# Variants of a nanobody against phosphoribosylpyrophosphate synthetase

The target was phosphoribosylpyrophosphate synthetase from Bacteroidota.

Target sequence: MKYYDTLIEAINALKLKGFTQDFNVKEDTIYCPVLKMNYKPKEFEIVEKHRFEGMSSVDDNSILYAISTKSGVKGLLVDSYGIYSSVSKEMLDKLK

Starting nanobody, numbered sequentially along the chain: AVQLQASGGGFVQPGGSLRLSCAASGFGFGILGRGWFRQAPGKEREFVSAISFFDGSTYYADSVKGRFTISRDNSKNTVYLQMNSLRAEDTATYYCAATNVTTVAGLSEDSVNYWGQGTQVTVSS

Folding the sequences together gives this model.
Amino acid sequence: MKYYDTLIEAINALKLKGFTQDFNVKEDTIYCPVLKMNYKPKEFEIVEKHRFEGMSSVDDNSILYAISTKSGVKGLLVDSYGIYSSVSKEMLDKLK
Amino acid sequence: AVQLQASGGGFVQPGGSLRLSCAASGFGFGILGRGWFRQAPGKEREFVSAISFFDGSTYYADSVKGRFTISRDNSKNTVYLQMNSLRAEDTATYYCAATNVTTVAGLSEDSVNYWGQGTQVTVSS
């Protein structure tokens, strides 16, 4: 597994691998704004997961997910701390 | 939690200028992008402008292109919206927004992770 020094480097590298869409987290799904499609936990797989730490505290940490859906959509989800408090248990179990 | 504080609204005559500020505090904020939306009474909230923290690109709704400029300070904690040549139709509550998506062009409300409190802009003769 390749590691990346920064979030920006990881995003750029993953986009070159075809993860070109964006996902955002909703309570029960991930959402692709460009396609206007929601995907439930059973409808996507996490292909890569990368953690990045800030300089000052754990609350600056970010997690980058490279995601592939069953319909063949490939994209990125960036999680800042705090998303886990706003999602269902199934989503939490999928993302953790 | 991430908190966004918008300021700089007020009353201004047509043709005038205002500068809105959006200061961010808390954790996890401002990783990928920040922007502005506005809502006039009786209308849906609409996109105004956004700036990508990923690559520095800026984006504007057609209705404000050439008149509004979005920028950020070097600390990345504050984003500004310079509004010039203001018109009556710019009257609205302006909301600062933050997003974790990598593409901020055509940013929709659905992509926003955090909203600030509104600041009122009123353009009236």
């Amino acid at each position: 597994m390749k590691y990346y020094d920064t979030l920006i480097e990881a995003i750029n590298a993953l986009k070159l691998k075809g993860f070109t869409q964006d996902f955002n987290v909703k309570e029960d799904t991930i959402y692709c704004p460009v396609l206007k499609m929601n995907y439930k936990p059973k409808e996507f797989e996490i292909v890569e997961k990368h953690r990045f730490e800030g300089m000052s505290s754990v609350d600056d940490n970010s997690i980058l997910y490279a995601i592939s859906t069953k319909s063949g959509v490939k994209g990125l989800l960036v999680d800042s701390y705090g998303i886990y408090s706003s999602v269902s248990k199934e989503m939490l179990d999928k993302l953790k | 939690a991430v908190q966004l504080q918008a300021s700089g609204g007020g009353f201004v005559q047509p043709g005038g200028s205002l500068r809105l500020s959006c200061a961010a505090s808390g954790f996890g904020f401002g990783i990928l992008g920040r922007g502005w939306f506005r809502q006039a009474p009786g209308k849906e909230r609409e996109f105004v402008s956004a700036i990508s923290f990923f690559d520095g690109s800026t984006y504007y709704a057609d209705s404000v292109k050439g008149r509004f400029t979005i920028s950020r300070d070097n600390s990345k904690n504050t984003v500004y919206l310079q509004m010039n040549s203001l018109r009556a139709e710019d009257t609205a509550t302006y909301y600062c927004a933050a997003t974790n998506v990598t593409t901020v062009a055509g940013l929709s409300e659905d992509s926003v992770n955090y909203w600030g409190q509104g600041t009122q802009v009123t353009v009236s003769s």

All structures and binding outcomes here were computed, and none was measured.

1. According to the prediction, changing Thr102 to Tyr and Val112 to Gln, both in CDR3, made the binder far worse at holding the target. Thr102 had rested against target Ile11 and Lys15 and hydrogen-bonded to Lys15 and Asp22, whereas Val112 had no consistent contact. The mutant could not be placed reliably. A bulky ring may not have fitted the threonine's site, though neither change was tested alone. The starting design remained the running best.

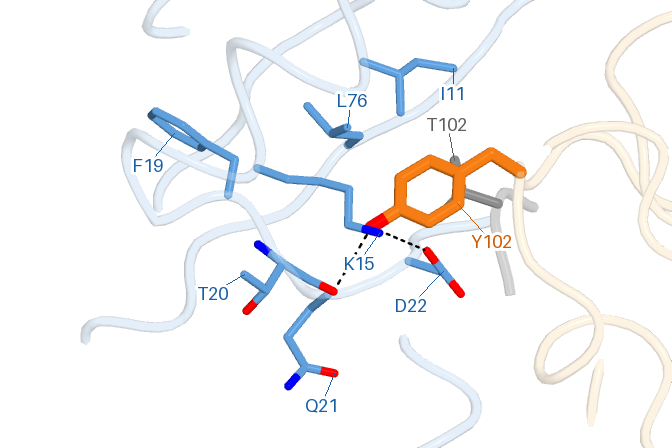
Binder Thr102 to Tyr near target Ile11, Lys15 and Asp22, with the old side chain gray, the new one orange and target residues blue. These views use one predicted model apiece and draw its polar contacts as dashes; the discussion ignores those that don't recur across predictions.

2. Changing Phe54 to Gln in CDR2 and Ser111 to Val in CDR3 was expected to leave affinity intact. Phe54 had covered Ile8, Ile11 and Asn12 on a target helix; glutamine instead hydrogen-bonded to Asn12 and Lys15. Val111 kept the backbone bond to target Asn24 and met Pro33, while binder Gly30 gained a backbone bond to target Ser62. These gains may have offset the lost aromatic packing. Neither change was kept.

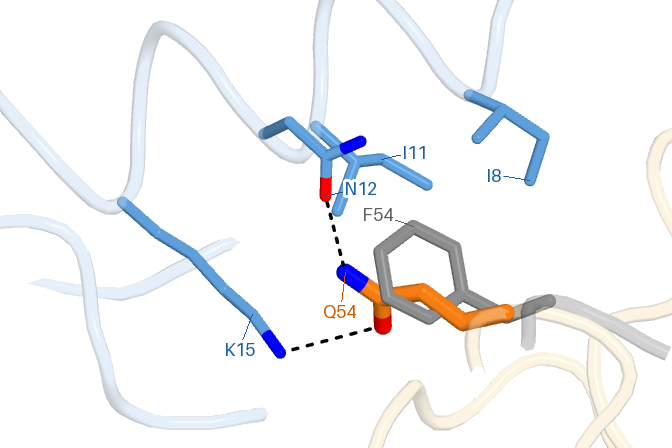
Binder Phe54 to Gln beside target Ile8, Ile11, Asn12 and Lys15.

3. For Asn113 to Thr in CDR3, predicted binding moved in neither direction. Asparagine's hydrogen bond to target Asn24 disappeared, and threonine only grazed target Ile83. That bond apparently contributed little, as is common where water can replace a polar partner. The running best stood.

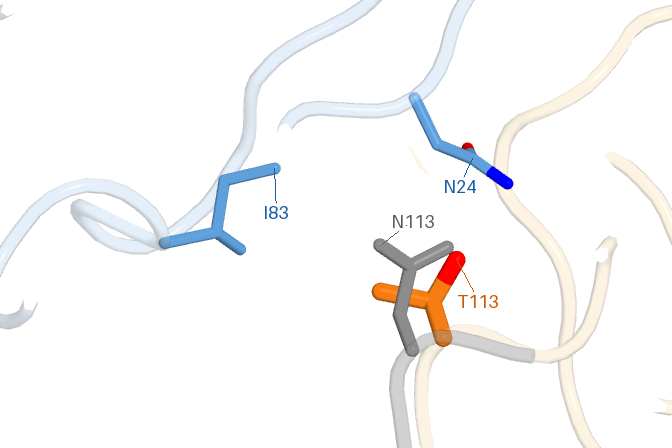
Binder Asn113 to Thr with target Asn24 and Ile83.

4. In the prediction, Phe27 to Met in CDR1 made the binder no better or worse at holding the target. Both side chains merely brushed target Asp60, and exchanging one hydrophobic group for another presumably offered this acidic loop nothing new. The change was dropped.

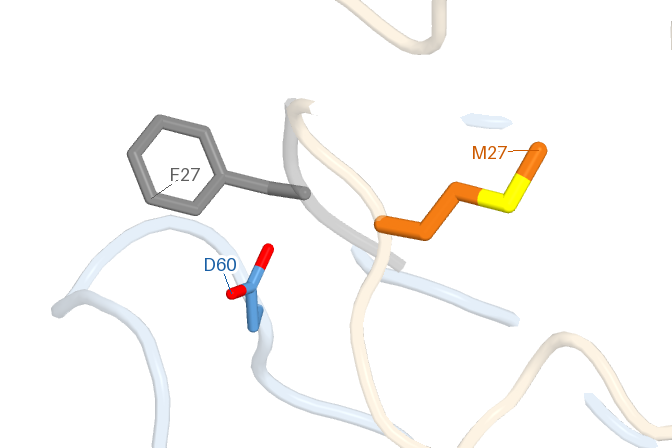
Binder Phe27 to Met near target Asp60, with the old binder overlaid on the new pose.

5. Changing Thr102 to His and Thr103 to Asn in CDR3 was expected to lower affinity. Both threonines had hydrogen-bonded to target Asp22 through side chain and backbone, and the mutant had no dependable placement. Disturbing that polar network was a plausible cause, but this pair alone could not show which change mattered. Neither was carried forward.

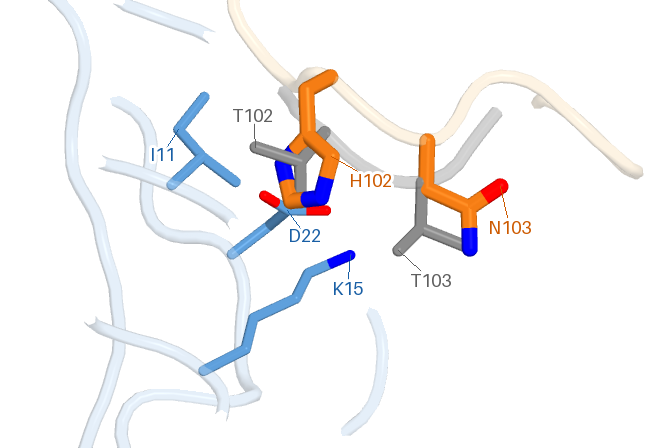
Binder Thr102 to His and Thr103 to Asn beside target Ile11, Lys15 and Asp22.

6. With Phe54 to Trp in CDR2 and Asn100 to Thr in CDR3, modelled binding stayed about level. Tryptophan still covered target Ile8 and Ile11, reaching Lys15 in place of Asn12, so the helix seemed to accommodate a larger ring. Binder position 100 remained at the fringe of target Val78, and binder Ser111 settled against target Pro33. The running best was unchanged.

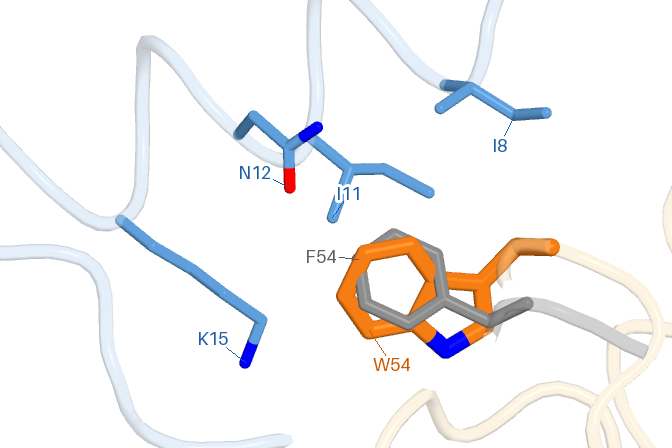
Binder Phe54 to Trp with target Ile8, Ile11, Asn12 and Lys15.

7. According to the prediction, Leu32 to Val in CDR1 with Ser108 to Tyr in CDR3 made the binder worse at holding the target. Leu32 had leaned on Val78 in a target strand, while Ser108 had scarcely reached target Pro33. No trustworthy pose emerged. Valine may have been too short to preserve the hydrophobic contact, or tyrosine too bulky for its surroundings. Both were discarded.

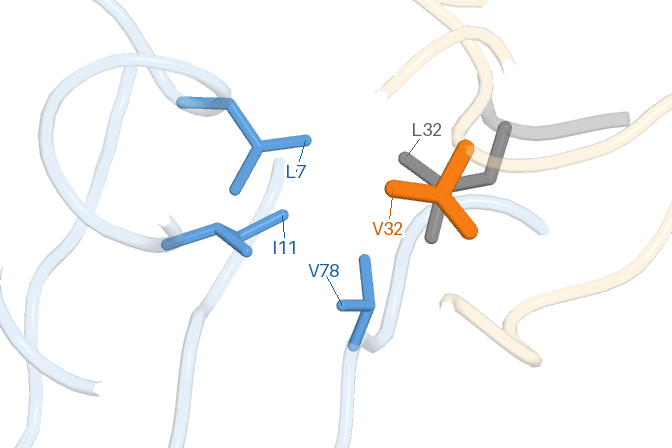
Binder Leu32 to Val near target Leu7, Ile11 and Val78.

8. Changing Val101 to Arg in CDR3 was expected to lower affinity. Valine had sat against target Asp22, and although arginine might seem a natural partner for that acid, the mutant's position on the target was uncertain. A long, charged side chain probably suited this spot less well than a hydrophobic one. The running best kept its valine.

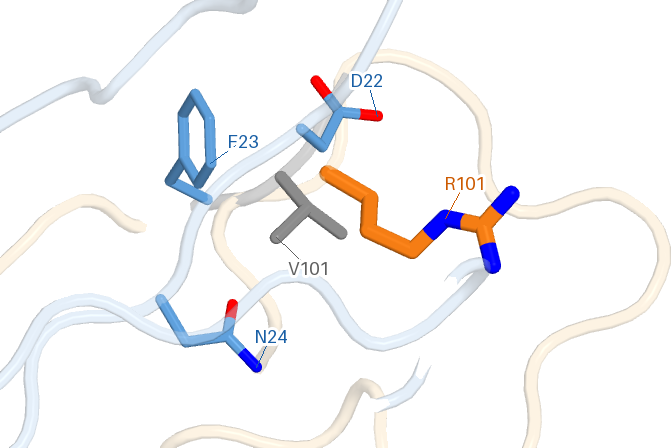
Binder Val101 to Arg beside target Asp22, Phe23 and Asn24.

9. For Thr102 to Ala and Ser108 to Ile in CDR3, the predicted direction of binding was downward. Alanine lacked the hydroxyl with which threonine had bonded to target Lys15 and Asp22, a likelier cause than altering Ser108's faint contact with target Pro33. Without a reliable pose or separate tests, however, isoleucine could not be ruled out. Neither change was kept.

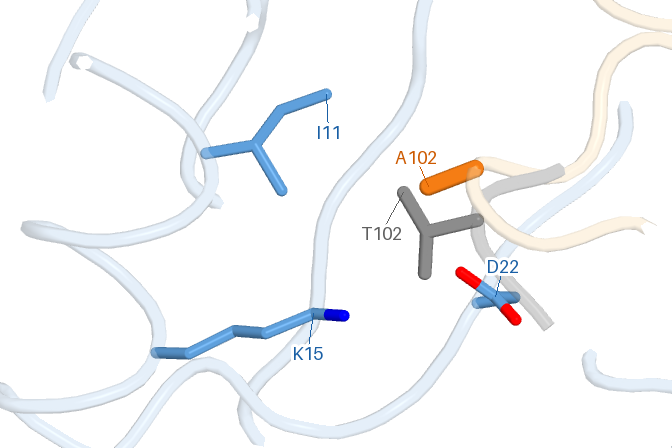
Binder Thr102 to Ala with target Ile11, Lys15 and Asp22.

10. As modelled, Phe27 to Arg in CDR1 and Thr103 to Arg in CDR3 made the binder no better or worse at holding the target. Arg27 lay against target Tyr81, where phenylalanine had only skimmed Asp60. Arg103 lost threonine's side-chain bond to target Asp22 but retained the backbone bond, suggesting that the main chain mattered more there. The starting design remained the running best.

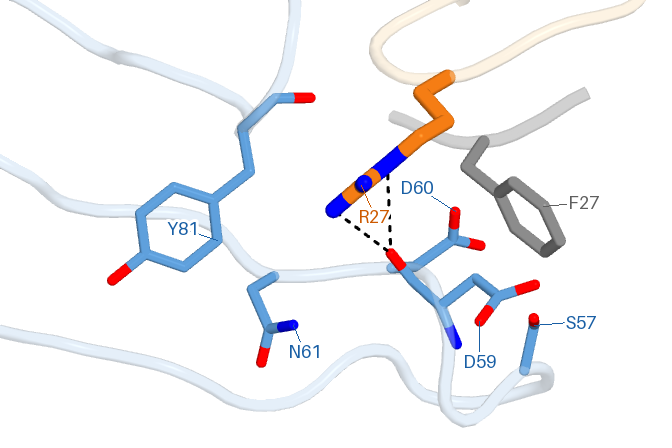
Binder Phe27 to Arg near target Asp59, Asp60 and Tyr81.

11. Changing Phe29 to Ser in CDR1 was expected to raise affinity. Phenylalanine had made no lasting contact, whereas serine hydrogen-bonded to the backbone of target Asp60. Binder Ser111 also gained packing against target Pro33. A small hydroxyl group evidently suited the polar target loop better than an unengaged ring, and this mutant became the running best.

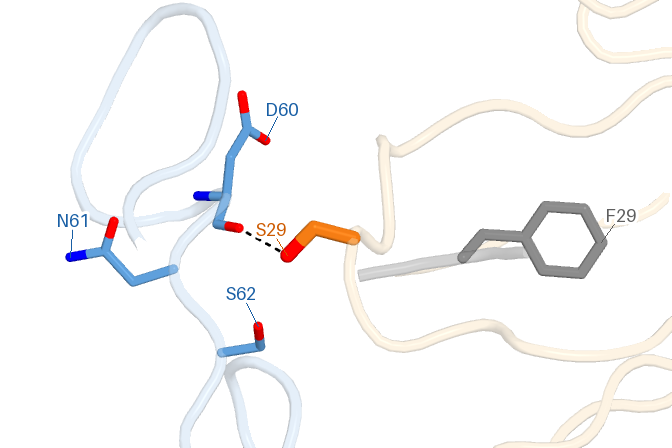
Binder Phe29 to Ser near target Asp60, Asn61 and Ser62, with the old binder overlaid on the new pose.

12. With Asn100 to Asp and Ser111 to Asn in CDR3, predicted binding fell steeply. Asn100 had lightly touched target Asn24, Val78 and Ser80, and Ser111 had rested on Pro33. The mutant could not be positioned with confidence. Partly burying a negative charge may have been costly, as may setting an amide against proline, but the modest old contacts did not explain so large a fall. Both changes were dropped.

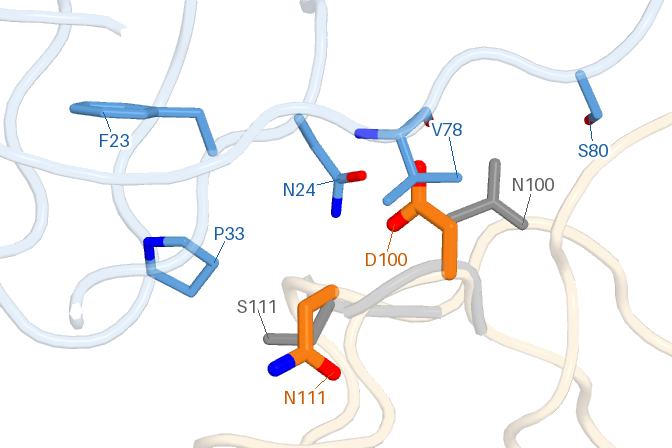
Binder Asn100 to Asp and Ser111 to Asn, overlaid on the earlier design's pose, near target Asn24, Pro33, Val78 and Ser80.

13. According to the prediction, Asn100 to Arg in CDR3 left the binder no better or worse at holding the target. Arginine replaced glancing contacts with packing along target Val78 and Asp79 and a hydrogen bond to Ser80, while binder Asp110 gained a backbone bond to target Lys26. The cost of immobilizing and desolvating arginine may have cancelled these gains. Asn100 stayed.

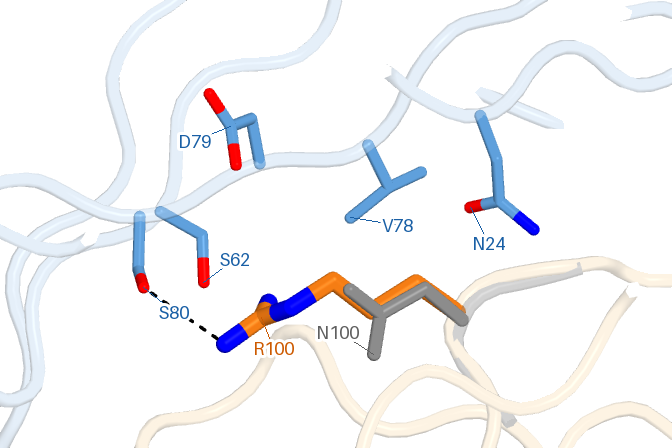
Binder Asn100 to Arg beside target Val78, Asp79 and Ser80.

14. Changing Gly28 to Thr in CDR1 and Thr103 to Asn in CDR3 was expected to raise affinity. Glycine had had no regular partner, but Thr28 bonded through its backbone to target Asp60, and binder Ser29 added backbone and side-chain bonds to the same residue. Asn103 retained only the backbone bond to target Asp22. Threonine may have steadied CDR1 by restricting its flexibility, although its effect was not isolated. Both changes entered the running best.

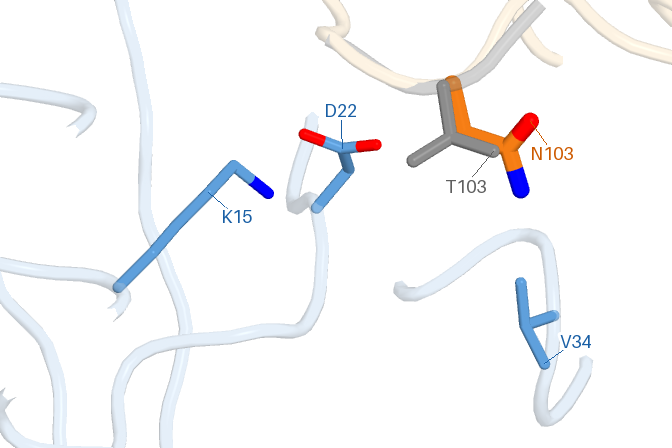
Binder Thr103 to Asn with target Lys15, Asp22 and Val34.

15. For Gly30 to Arg in CDR1, the computed direction of binding was downward. Where glycine had hardly touched the target, arginine bonded to the backbone of target Asp59 and Asn61 and pressed against Ser62, Val78, Asp79 and Ser80. However, binder Ser29 lost part of its hold on target Asp60, and binder Asn100 lost a bond to the backbone of target Val78. The added bulk seemed to displace its neighbors, and the change was rejected.

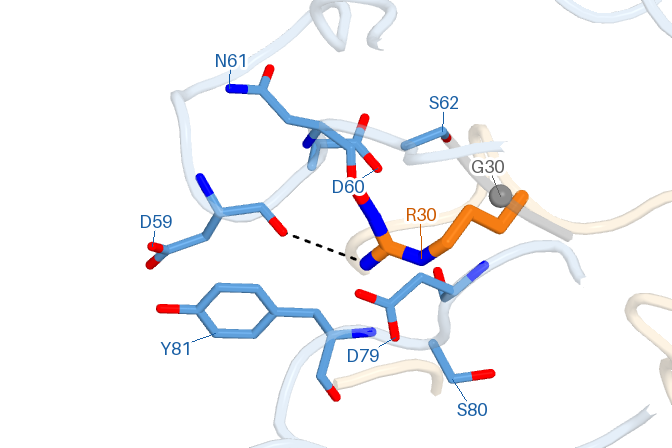
Binder Gly30 to Arg among target Asp59, Asn61, Ser62, Asp79 and Ser80.

16. In the prediction, Gly30 to Val in CDR1 with Thr102 to Val in CDR3 made the binder far worse at holding the target. Val30 nestled against target Leu7, Ser62 and Val78, but binder Phe27 and Ser29 lost contacts with the target's Asp60 loop. Val102, shaped like threonine but lacking its hydroxyl, kept the packing against target Ile11 and the backbone bond to Asp22 while losing the side-chain bonds to Lys15 and Asp22. Either change could have contributed, and neither was kept.

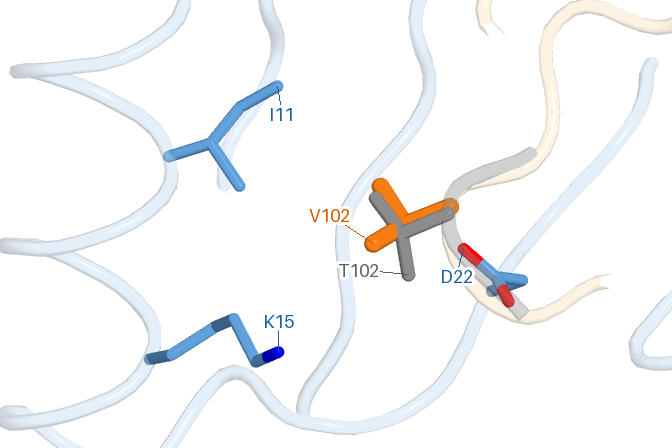
Binder Thr102 to Val beside target Ile11, Lys15 and Asp22.

17. Changing Gly26 to Arg in CDR1 and Asn103 to Met in CDR3 was expected to lower affinity. Gly26 had only grazed target Asp60, whereas arginine formed a salt bridge with Asp59. Met103 preserved the backbone bond to target Asp22 and reached Val34. Binder Ser29 gained a bond to target Ser62, but binder Phe27 left target Asp59 and Asp60 for Met55, and binder Thr28 lost its bond to Asp60. Rearranging CDR1 probably cost more than the salt bridge returned. The running best stood.

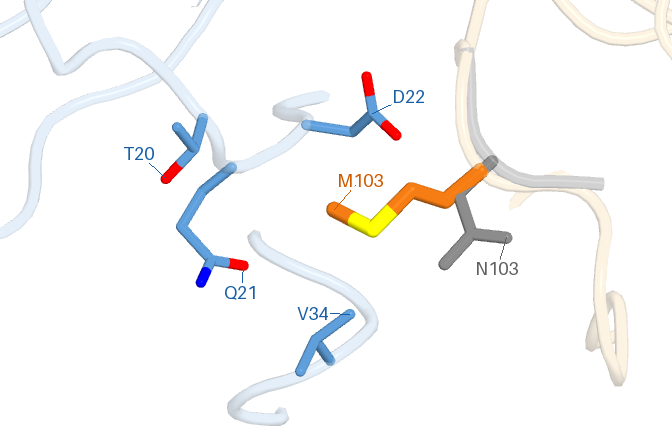
Binder Asn103 to Met near target Thr20, Gln21, Asp22 and Val34.

18. With Val101 to Leu and Asp110 to Tyr in CDR3, predicted binding moved upward. Leucine stayed against target Asp22 and extended to Pro33. Tyrosine gave up aspartate's hydrogen bond to target Tyr31 and salt bridge with Lys36, but kept the backbone bond to Lys26 and lay against both Lys26 and Tyr31. Binder Asn100 also gained packing against target Val78. Broader nonpolar contact apparently outweighed the polar losses, though neither change could be credited alone. Both joined the running best.

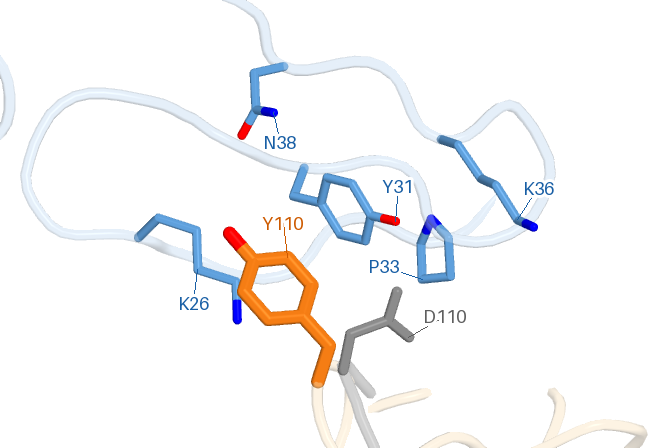
Binder Asp110 to Tyr with target Lys26, Tyr31, Pro33 and Lys36.

19. According to the prediction, Phe54 to Ala in CDR2 and Tyr110 to Val in CDR3 made the binder worse at holding the target. Phenylalanine's broad contact with the target helix shrank to a faint touch on Ile8, and valine no longer covered target Lys26 and Tyr31. Binder Thr102 also lost its packing against target Lys15. Both replacements were probably too short to fill the space left by the rings, and neither was kept.

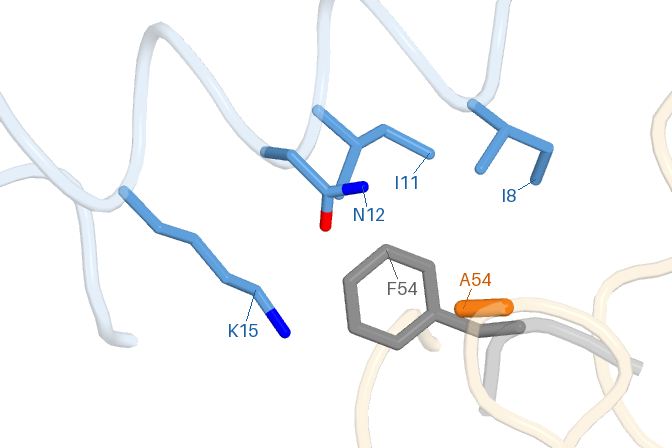
Binder Phe54 to Ala beside target Ile8, Ile11, Asn12 and Lys15.

Mutant 18 was the best design overall, carrying Gly28 to Thr, Phe29 to Ser, Val101 to Leu, Thr103 to Asn and Asp110 to Tyr. It was predicted to bind far better than the start, with moderate confidence in the modelled interface.

Final sequence: AVQLQASGGGFVQPGGSLRLSCAASGFTSGILGRGWFRQAPGKEREFVSAISFFDGSTYYADSVKGRFTISRDNSKNTVYLQMNSLRAEDTATYYCAATNLTNVAGLSEYSVNYWGQGTQVTVSS

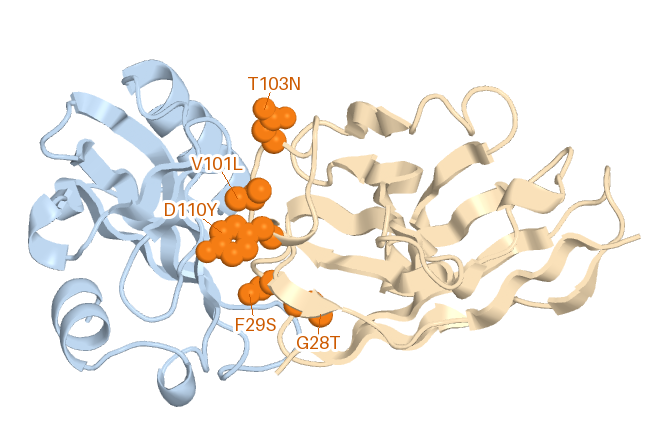
The whole final complex, with the target pale blue, the binder pale orange and side chains that differ from the start as orange spheres.

In CDR3, the predictions favored threonine at 102, combining packing against target Ile11 with hydrogen bonds to Lys15 and Asp22. Every mutant replacing it fared worse, although each carried a second change. Binder position 103 held target Asp22 through its backbone and accepted varied side chains. Leucine at 101 and tyrosine at 110 were favored as a pair, covering target Pro33, Lys26 and Tyr31.

In CDR1, the predictions favored Thr28 and a small, polar Ser29 against the target's Asp60 loop, with glycine at 26 and 30 and Leu32 against target Val78. In CDR2, position 54 appeared to need enough length to reach the target helix, which phenylalanine, tryptophan and glutamine all supplied.

The predictions disfavored arginine at binder positions 30 and 101 and, less certainly because the changes were paired, arginine at 26, valine at 30 or 32, bulky residues at 108, Asp100 with Asn111, and Ala54 with Val110. Added contacts did not pay when they loosened CDR1's hold on target Asp60.